# Designing a nanobody against pyridoxal phosphate homeostasis protein

The target is pyridoxal phosphate homeostasis protein from Pseudomonadota: MNISHNLSLVLDRINKAESTAHRKLGSVQLLAVSKTQPASAVRAAIEAGHRHFGENYLQDALSKIPHFPEATWHFIGTIQSNKTRDIAKHFDYVHSVSSLKVIQRLNAQREEEQGPLNIFLQMNVAHEASKSGANQREIEELAAAALDSPRLNLLGLMAIPPAGLTPEELGTYYRKLTGQQNKLAQRFGQVLGECSFGMSQDLEVAIASGSTWVRVGTAIFGPRAGTIANN

The starting nanobody, numbered sequentially along its chain, is: QVQLQESGGGLVQAGGSLRLSCAASGTISRINQMGWYRQAPGKQREWVAGINVGGNTGYADFVKGRFTISRDNAKNTVFLQMNSLKPEDTAVYYCNRQPRPSSDGEAPWGKGTQVTVSS

Modelled complex:
């Protein structure tokens, strides 16, 4: 597996999608999703110049983070309330915030000398009962709480769409997210200038819909070692 | 403790431009968001534009596309470039750090700078 080559292909794909959508080059950041990948894979990506890594599982991430002080770490997994101290201590970004309890705990547990913890609020745009994320009513209350939290920096919204949407349906889905983000910005007089949506299979639609962070794993790292063993 | 002073207002004909400045007495690099607000006589103060520490910007719907906010942390200054001005943009313009929702109305406001757009 040549991680440097794979990174260049994904970055070229992002740049092309930016151009097609008439967006400035560099408007979209790549989050390399390194869950279940060994430290050697993260090292190879860093040697290729990449600095932003996404992790779903706290213990997996903690085994890697100390070895890479030059990396910026994003937590993108389900947040368990009893894990918020370690998340607040070791991460620079959290994309998956969806409850008041988590907001309060992250704010209390983030040390001031670390600077504010960057967060996205995860929105359940489709209102699916099995999906994580706050509904539309909840998102306004969470935004207010996050904006009141001096150790947190609210950047915008995150979403993971349901499977099986056509490109047109997916574009409508993402515009609901960005529309809600614009309403929050207007209501609170705040800049919410970033948003986290889009993965390998819908990268172009996500970029055309205004995403600023796309999350890509397998296209960079290949199948995780455990995929064959854990299937 | 950061004190803020607005300048750059004046009288301009419709379609004209002005550049507002917000000079800070202390460092603004630690202030998460800075913003511009305006208040016309008999109306409530309203948000116009904001810029965060990372340089991301946001604009109220009524001004998007005509105004540009920028931030120079080395000079401790925030700017508002106002183009294509309309008579309804006439107001006193204020800069401030973003008030927190629970403490809205407690943020200290400066004297502002008057912008008057003639038809």
């Amino acid at each position: 597996m040549n991680i440097s080559h794979n990174l260049s292909l994904v970055l070229d794909r992002i740049n092309k999608a930016e151009s097609t959508a008439h967006r400035k080059l560099g408007s979209v950041q790549l989050l390399a999703v390194s869950k279940t990948q060994p430290a050697s894979a993260v090292r190879a990506a860093i040697e290729a110049g990449h600095r932003h890594f996404g992790e779903n599982y706290l213990q997996d991430a903690l085994s890697k983070i100390p070895h890479f002080p030059e990396a910026t770490w994003h937590f993108i997994g389900t947040i368990q309330s009893n894990k918020t101290r370690d998340i607040a201590k070791h991460f620079d970004y959290v994309h998956s915030v969806s409850s008041l309890k988590v907001i309060q705990r992250l704010n209390a547990q983030r040390e001031e000398e670390q600077g504010p913890l960057n967060i996205f609020l995860q929105m359940n745009v489709a209102h699916e009962a099995s999906k994580s994320g706050a509904n539309q009513r909840e998102i306004e209350e969470l935004a207010a709480a996050a904006l009141d939290s001096p150790r947190l920096n609210l950047l915008g919204l995150m979403a993971i769409p349901p499977a099986g949407l056509t490109p047109e349906e997916l574009g409508t889905y993402y515009r609901k997210l960005t529309g809600q983000q614009n309403k929050l910005a207007q209501r609170f007089g705040q800049v919410l200038g970033e948003c986290s949506f889009g993965m390998s299979q819908d990268l172009e639609v996500a970029i055309a819909s205004g995403s600023t962070w796309v999350r890509v794993g397998t296209a960079i790292f290949g199948p995780r070692a455990g995929t064959i063993a854990n299937n | 403790q950061v004190q803020l002073q607005e300048s750059g207002g004046g009288l301009v004909q419709a379609g004209g431009s002005l550049r507002l400045s917000c000079a800070a007495s202390g460092t603004i690099s630690r202030i998460n968001q800075m913003g511009w607000y305006r208040q016309a006589p008999g109306k409530q103060r309203e948000w116009v534009a904001g810029i965060n520490v990372g340089g991301n910007t946001g604009y109220a719907d009524f001004v998007k596309g005509r105004f540009t906010i920028s931030r120079d942390n080395a000079k401790n200054t925030v700017f508002l470039q106002m183009n294509s001005l309309k008579p309804e943009d006439t107001a006193v313009y204020y800069c401030n750090r973003q008030p927190r929702p629970s403490s809205d109305g407690e943020a200290p406001w400066g004297k502002g700078t008057q912008v008057t757009v003639s038809s």

All structures and binding effects here are computed, and however reasonable they seem, none has been measured.

## Q33->N, T57->V and G58->I

The starting nanobody is the first parent, and it has no reliable pose from which to read contacts. What happens when it takes Q33->N in CDR1 with T57->V and G58->I in CDR2?

Predicted binding is weaker. The candidate also lacks a reliable pose, so contacts cannot explain the decline.

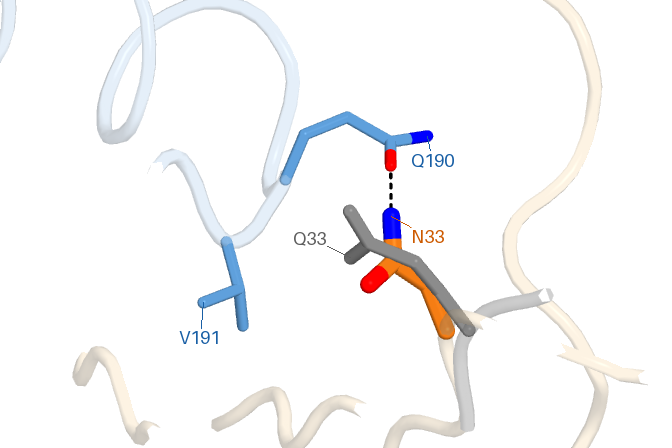
Binder mutation Q33->N, with the old side chain in gray, the new one in orange, and target Q190 and V191 in blue. Only one of the repeated predictions is pictured each time, with dashes for its possible hydrogen bonds; the text counts only contacts that most of the models share.

## R100->K

Binder R100, in CDR3, has no assignable contacts in this parent. How does R100->K, which keeps the positive charge, fare?

It ranks worse. Neither design settles convincingly on the target, so the cause is unclear, and the starting sequence remains the parent.

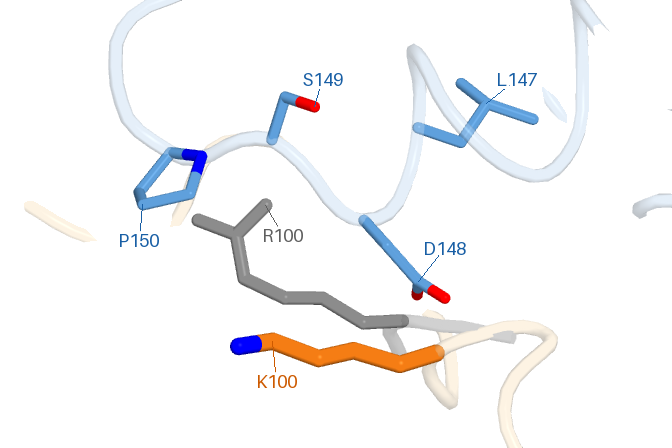
Binder mutation R100->K with target L147, D148, S149 and P150.

## G54->R and N56->R

Binder G54 and N56, in CDR2, likewise have no known partners. What comes of introducing two long, positive side chains through G54->R and N56->R?

Computed binding goes up, and this candidate becomes the parent. It has a credible pose, in which binder R54 lies against target E194 and forms a salt bridge with it. Binder R56 hydrogen-bonds to the backbone of target S27 and rests on target G193 and T212. The charge pairing plausibly helps locate CDR2, though neither mutation is tested alone.

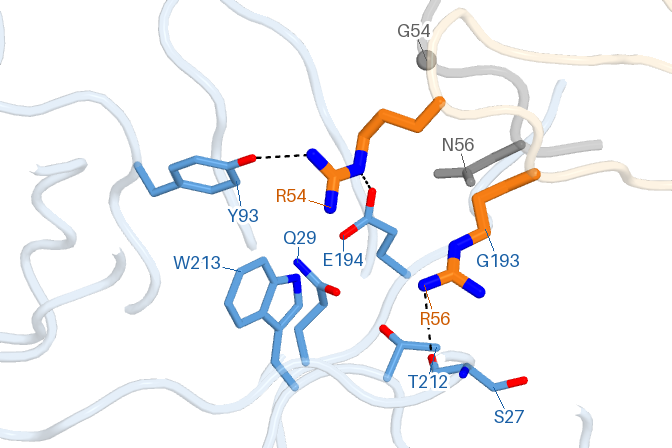
Binder mutations G54->R and N56->R with target residues including S27, G193, E194 and T212.

## Q98->R and P101->G

Binder Q98 touches and hydrogen-bonds to target Q190, while binder P101 sits against target L147, D148 and F188. What do Q98->R and P101->G do together?

The candidate is expected to be a much weaker binder, and its placement becomes uncertain. Glycine removes the ring that meets two hydrophobic target side chains and probably loosens CDR3, but the arginine may also contribute.

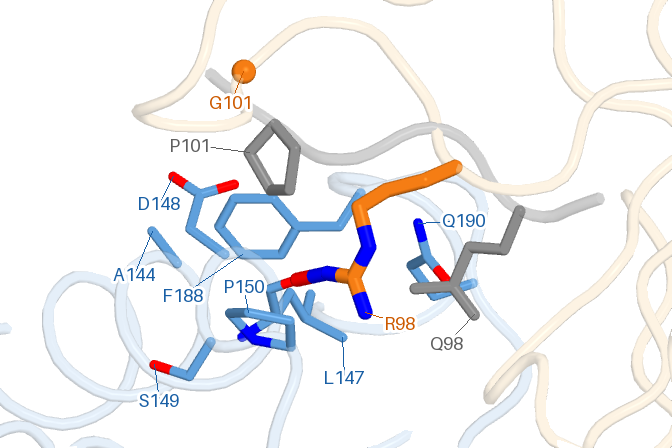
Binder mutations Q98->R and P101->G with target residues including L147, D148, F188 and Q190.

## R100->E and P101->K

Binder R100 hydrogen-bonds to the backbone of target L147 and leans on target P150. Its neighbor P101 covers target L147, D148 and F188. How does the parent respond to R100->E with P101->K?

Computed binding drops sharply, and no dependable pose remains. Glutamate may be repelled by target D148, while lysine puts a flexible, charged chain on a partly hydrophobic patch. Either could account for the loss.

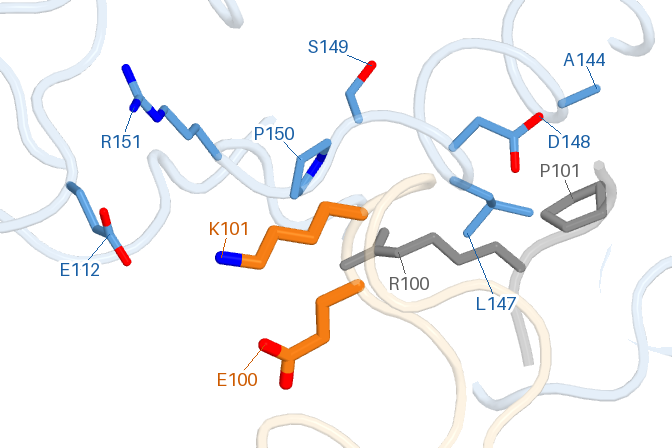
Binder mutations R100->E and P101->K, laid onto the parent's pose, with target residues including L147, D148 and P150.

## R100->K with R54 and R56 present

Now that binder R100 has defined contacts with target L147 and P150, does R100->K alone help or hurt?

The candidate is a poorer predicted binder and cannot be placed with confidence. Charge alone seems insufficient in this parent, where arginine's broad, flat tip may hold the contacts more readily.

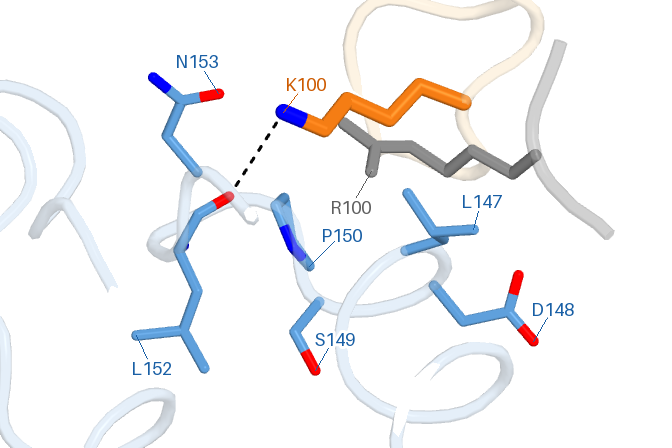
Binder mutation R100->K with target residues including L147, D148, P150 and N153.

## I51->F, R100->M and P101->R

Binder I51 only grazes target V191, whereas binder R100 and P101 together engage target L147, D148, P150 and F188. What follows from I51->F, R100->M and P101->R?

Predicted binding is far weaker, with no trustworthy pose. Methionine cannot donate arginine's side-chain hydrogen bond, the proline ring is gone, and phenylalanine adds bulk to CDR2. Their separate costs are unknown.

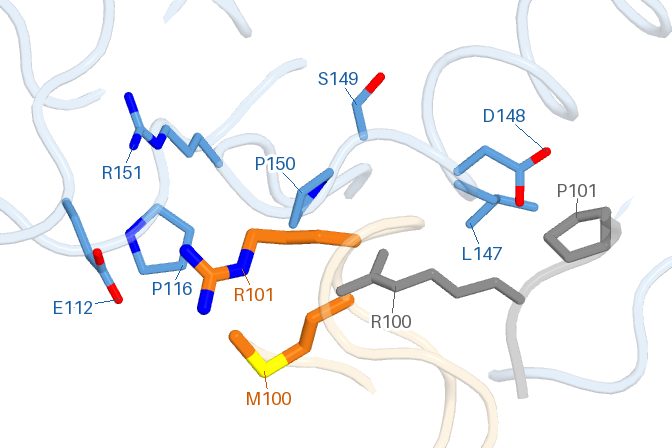
Binder mutations R100->M and P101->R, laid onto the parent's pose, with target residues including L147, D148 and P150.

## I51->P

Binder I51 makes just that light contact with target V191. What is the effect of I51->P alone?

The candidate ranks far worse and loses its defined placement. So small a contact hardly explains this. Proline lacks a backbone NH and restricts backbone angles, so it may distort the strand leading into the CDR2 loop.

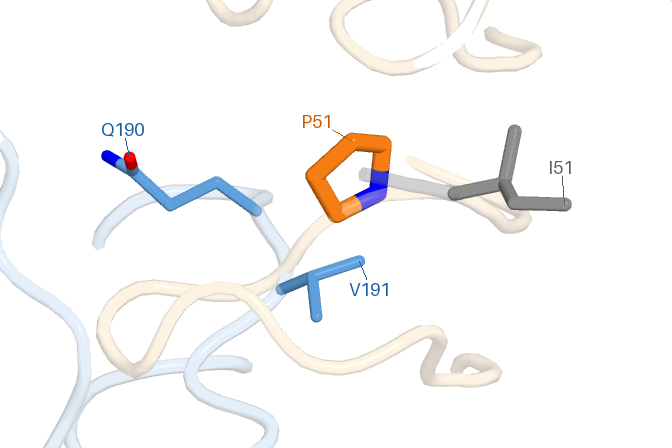
Binder mutation I51->P, laid onto the parent's pose, with target Q190 and V191.

## N32->G

In CDR1, binder N32 forms a hydrogen bond with target N153. Where does N32->G leave the design?

Computed binding falls steeply, and the pose is no longer clear. This single mutation shows that the position matters to the prediction, probably through the hydrogen bond, although glycine's flexibility could also unsettle the loop.

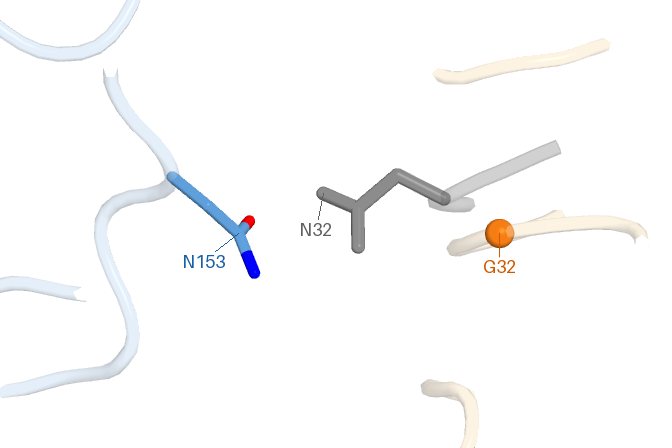
Binder mutation N32->G with target N153.

## G58->D and S102->N

Binder G58 brushes target V191, and binder S102 hydrogen-bonds to target D148 through both backbone and side chain. How do G58->D and S102->N compare with the parent?

They give a much poorer predicted binder with no settled pose. Asparagine may be too long to reproduce serine's paired bonds, or aspartate may fit badly where there was no side chain.

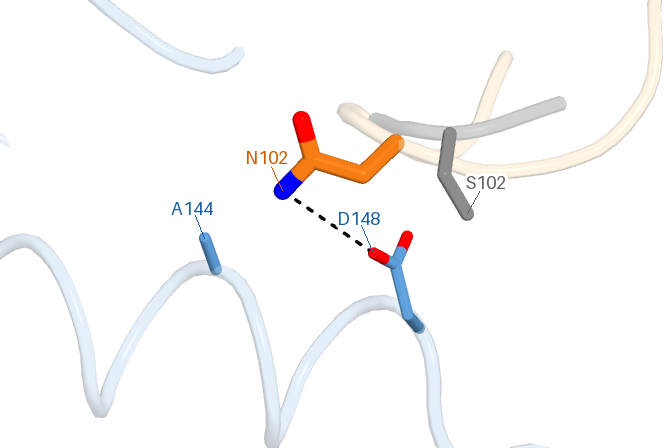
Binder mutation S102->N with target A144 and D148.

## R100->E

Binder R100 bonds to the backbone of target L147 and touches target P150. What if R100->E reverses its charge while binder P101 stays in place?

Predicted binding is much weaker, and no convincing pose emerges. Glutamate cannot donate a hydrogen bond to a backbone carbonyl, and its charge is probably unwelcome near target D148.

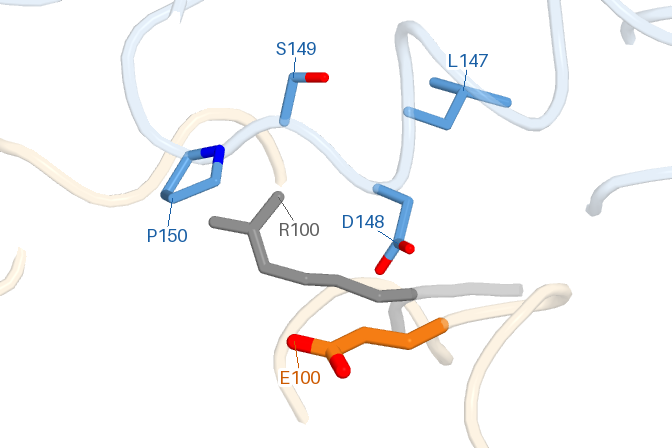
Binder mutation R100->E with target L147, D148, S149 and P150.

## I31->Y, R56->Y and R100->K

Binder I31 has no consistent target contact, binder R56 reaches target S27, G193 and T212, and binder R100 meets target L147 and P150. What results from combining I31->Y, R56->Y and R100->K?

This candidate is expected to be a stronger binder, and all three mutations pass into the new parent. Binder Y31 still has no regular partner, binder Y56 lies on target G193 and E194, and binder K100 rests against target D148.

Elsewhere, binder Q33 gains a hydrogen bond to target Q190, and binder R54 gains contact with target L155. Binder Q98 switches its hydrogen bond from target Q190 to the backbone of target G189, while binder W47 loses its bond to that backbone.

Since R100->K alone ranks worse in both earlier parents, one or both tyrosines probably offset it or change its setting. A flat ring suits the exposed backbone at a glycine, making binder Y56 a plausible but unproven contributor.

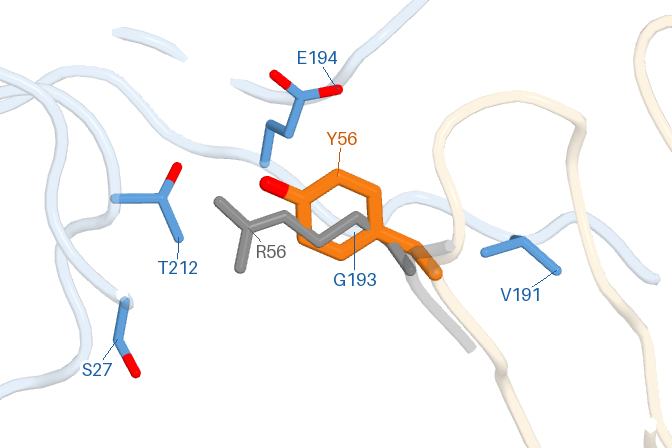
Binder mutation R56->Y with target S27, V191, G193, E194 and T212.

## Q98->P

Binder Q98 now lies against target Q190 and hydrogen-bonds to the backbone of target G189. What does Q98->P do?

Predicted binding is far stronger, making this candidate the parent. Binder P98 keeps the contact with target Q190 but makes no hydrogen bond. Binder framework residues Y37 and W47 now bond to the backbone of target G189, and W47 also touches target A185. Binder Q33 loses its bond to target Q190. Proline may fix the base of CDR3 in a favorable shape and let the framework sit more snugly.

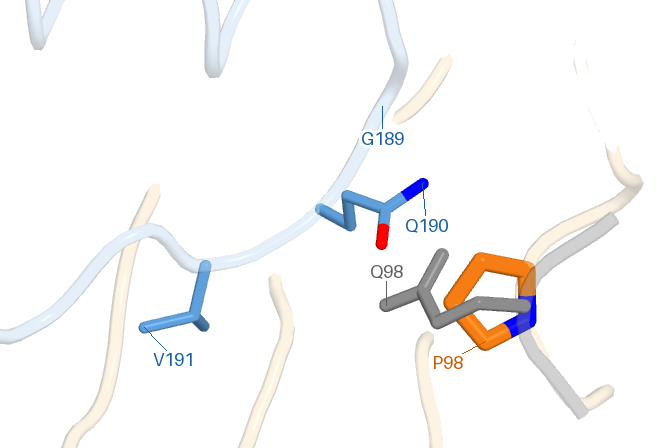
Binder mutation Q98->P with target G189, Q190 and V191.

## I51->T

Binder I51 still only skims target V191. How does the smaller, more polar side chain from I51->T perform?

Computed binding is essentially unchanged, so the parent keeps isoleucine. Binder T51 makes the same faint contact. Binder Q33 regains its bond to target Q190, while binder Y37 and W47 lose theirs to target G189, suggesting that these bonds are exchangeable. Threonine is beta-branched like isoleucine and may preserve a strand that proline disrupts.

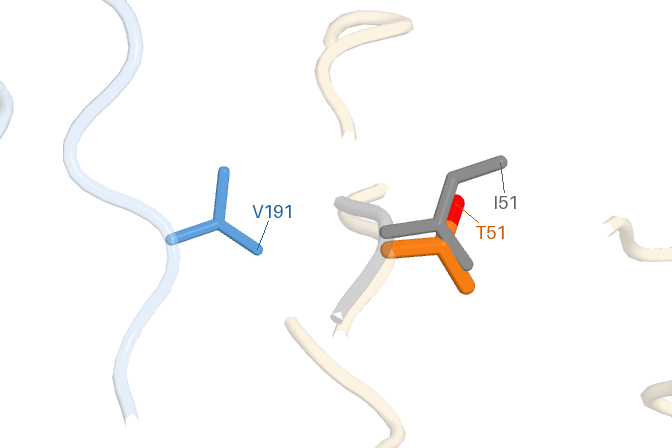
Binder mutation I51->T with target V191.

## P101->Y

In this parent, binder P101 nestles against target A144, L147, D148 and F188. What happens when P101->Y puts an aromatic ring there?

The candidate ranks far worse. Binder Y101 touches target A144 and F188 and hydrogen-bonds to target R187, but no longer lies against target L147 or D148. Binder D61 also loses its bond to target N182. The patch seems to suit a compact, rigid ring more than a large one.

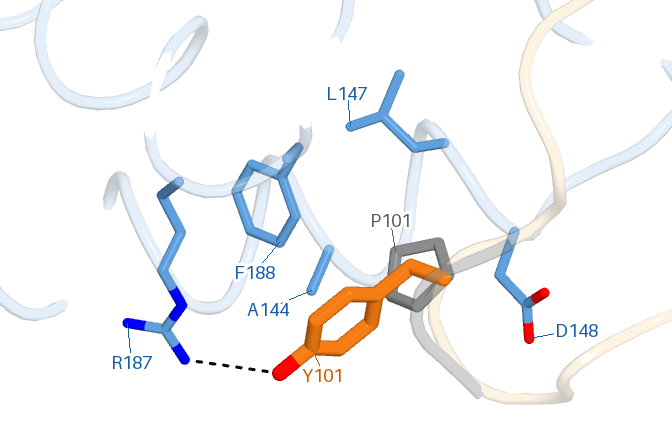
Binder mutation P101->Y with target A144, L147, D148, R187 and F188.

## P99->L and P101->T

Binder P99 scarcely reaches target Q190, while binder P101 covers target A144, L147, D148 and F188. What comes of P99->L with P101->T?

Computed binding goes down a long way, and the parent stands. Binder L99 remains marginal at target Q190. Binder T101 contacts target D148, bonding to it through backbone and side chain, but leaves the hydrophobic residues, and binder S102 loses a bond to that same aspartate. The new bonds apparently cannot repay the lost packing, and removing two prolines may also slacken the loop.

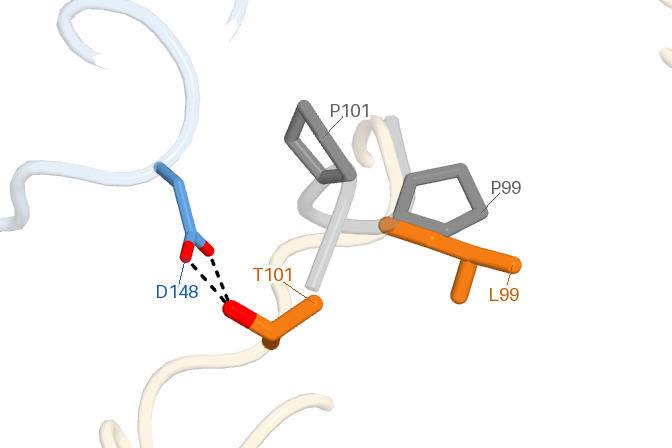
Binder mutations P99->L and P101->T, with the parent laid onto the new pose and target D148 shown.

## The resulting design and what the target favors

The best design overall is the Q98->P candidate, which carries I31->Y, G54->R, N56->Y, Q98->P and R100->K relative to the start. It ranks far better than the starting nanobody and has a confidently modelled interface.

Its sequence is: QVQLQESGGGLVQAGGSLRLSCAASGTISRYNQMGWYRQAPGKQREWVAGINVRGYTGYADFVKGRFTISRDNAKNTVFLQMNSLKPEDTAVYYCNRPPKPSSDGEAPWGKGTQVTVSS

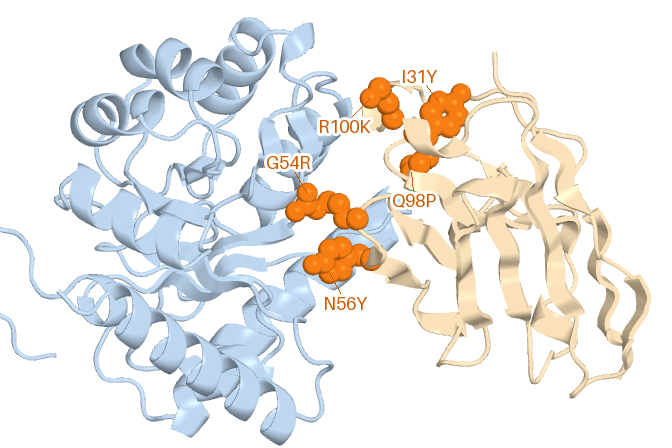
The whole final complex, with the target in pale blue, the binder in pale orange and side chains that differ from the start as orange spheres.

In CDR3, the predictions favor compact, rigid side chains. Binder P98 against target Q190 is the clearest single gain, and every candidate that removes binder P101 from the patch around target L147 and F188 ranks far worse. A small hydrogen-bond donor, binder S102, appears to suit target D148. Binder position 100 favors a positive donor, and in the final model K100 bonds to the backbone of target L147, although lysine comes out ahead only alongside the two tyrosines.

In CDR2, the favored design sets a positive side chain, binder R54, against target E194, with further contacts to target Y93 and L155, and lays aromatic binder Y56 over target G193. In CDR1, it retains two amides, binder N32 bonding to target N153 and binder Q33 to the backbone of target V191. Binder Y37, W47, Y59 and D61 engage the target stretch from N182 to Q190, though no mutation tests them.

The predictions argue against negative charge at binder position 100, glycine at 32, proline at 51, and trading the close fit of binder P101 for extra hydrogen bonds.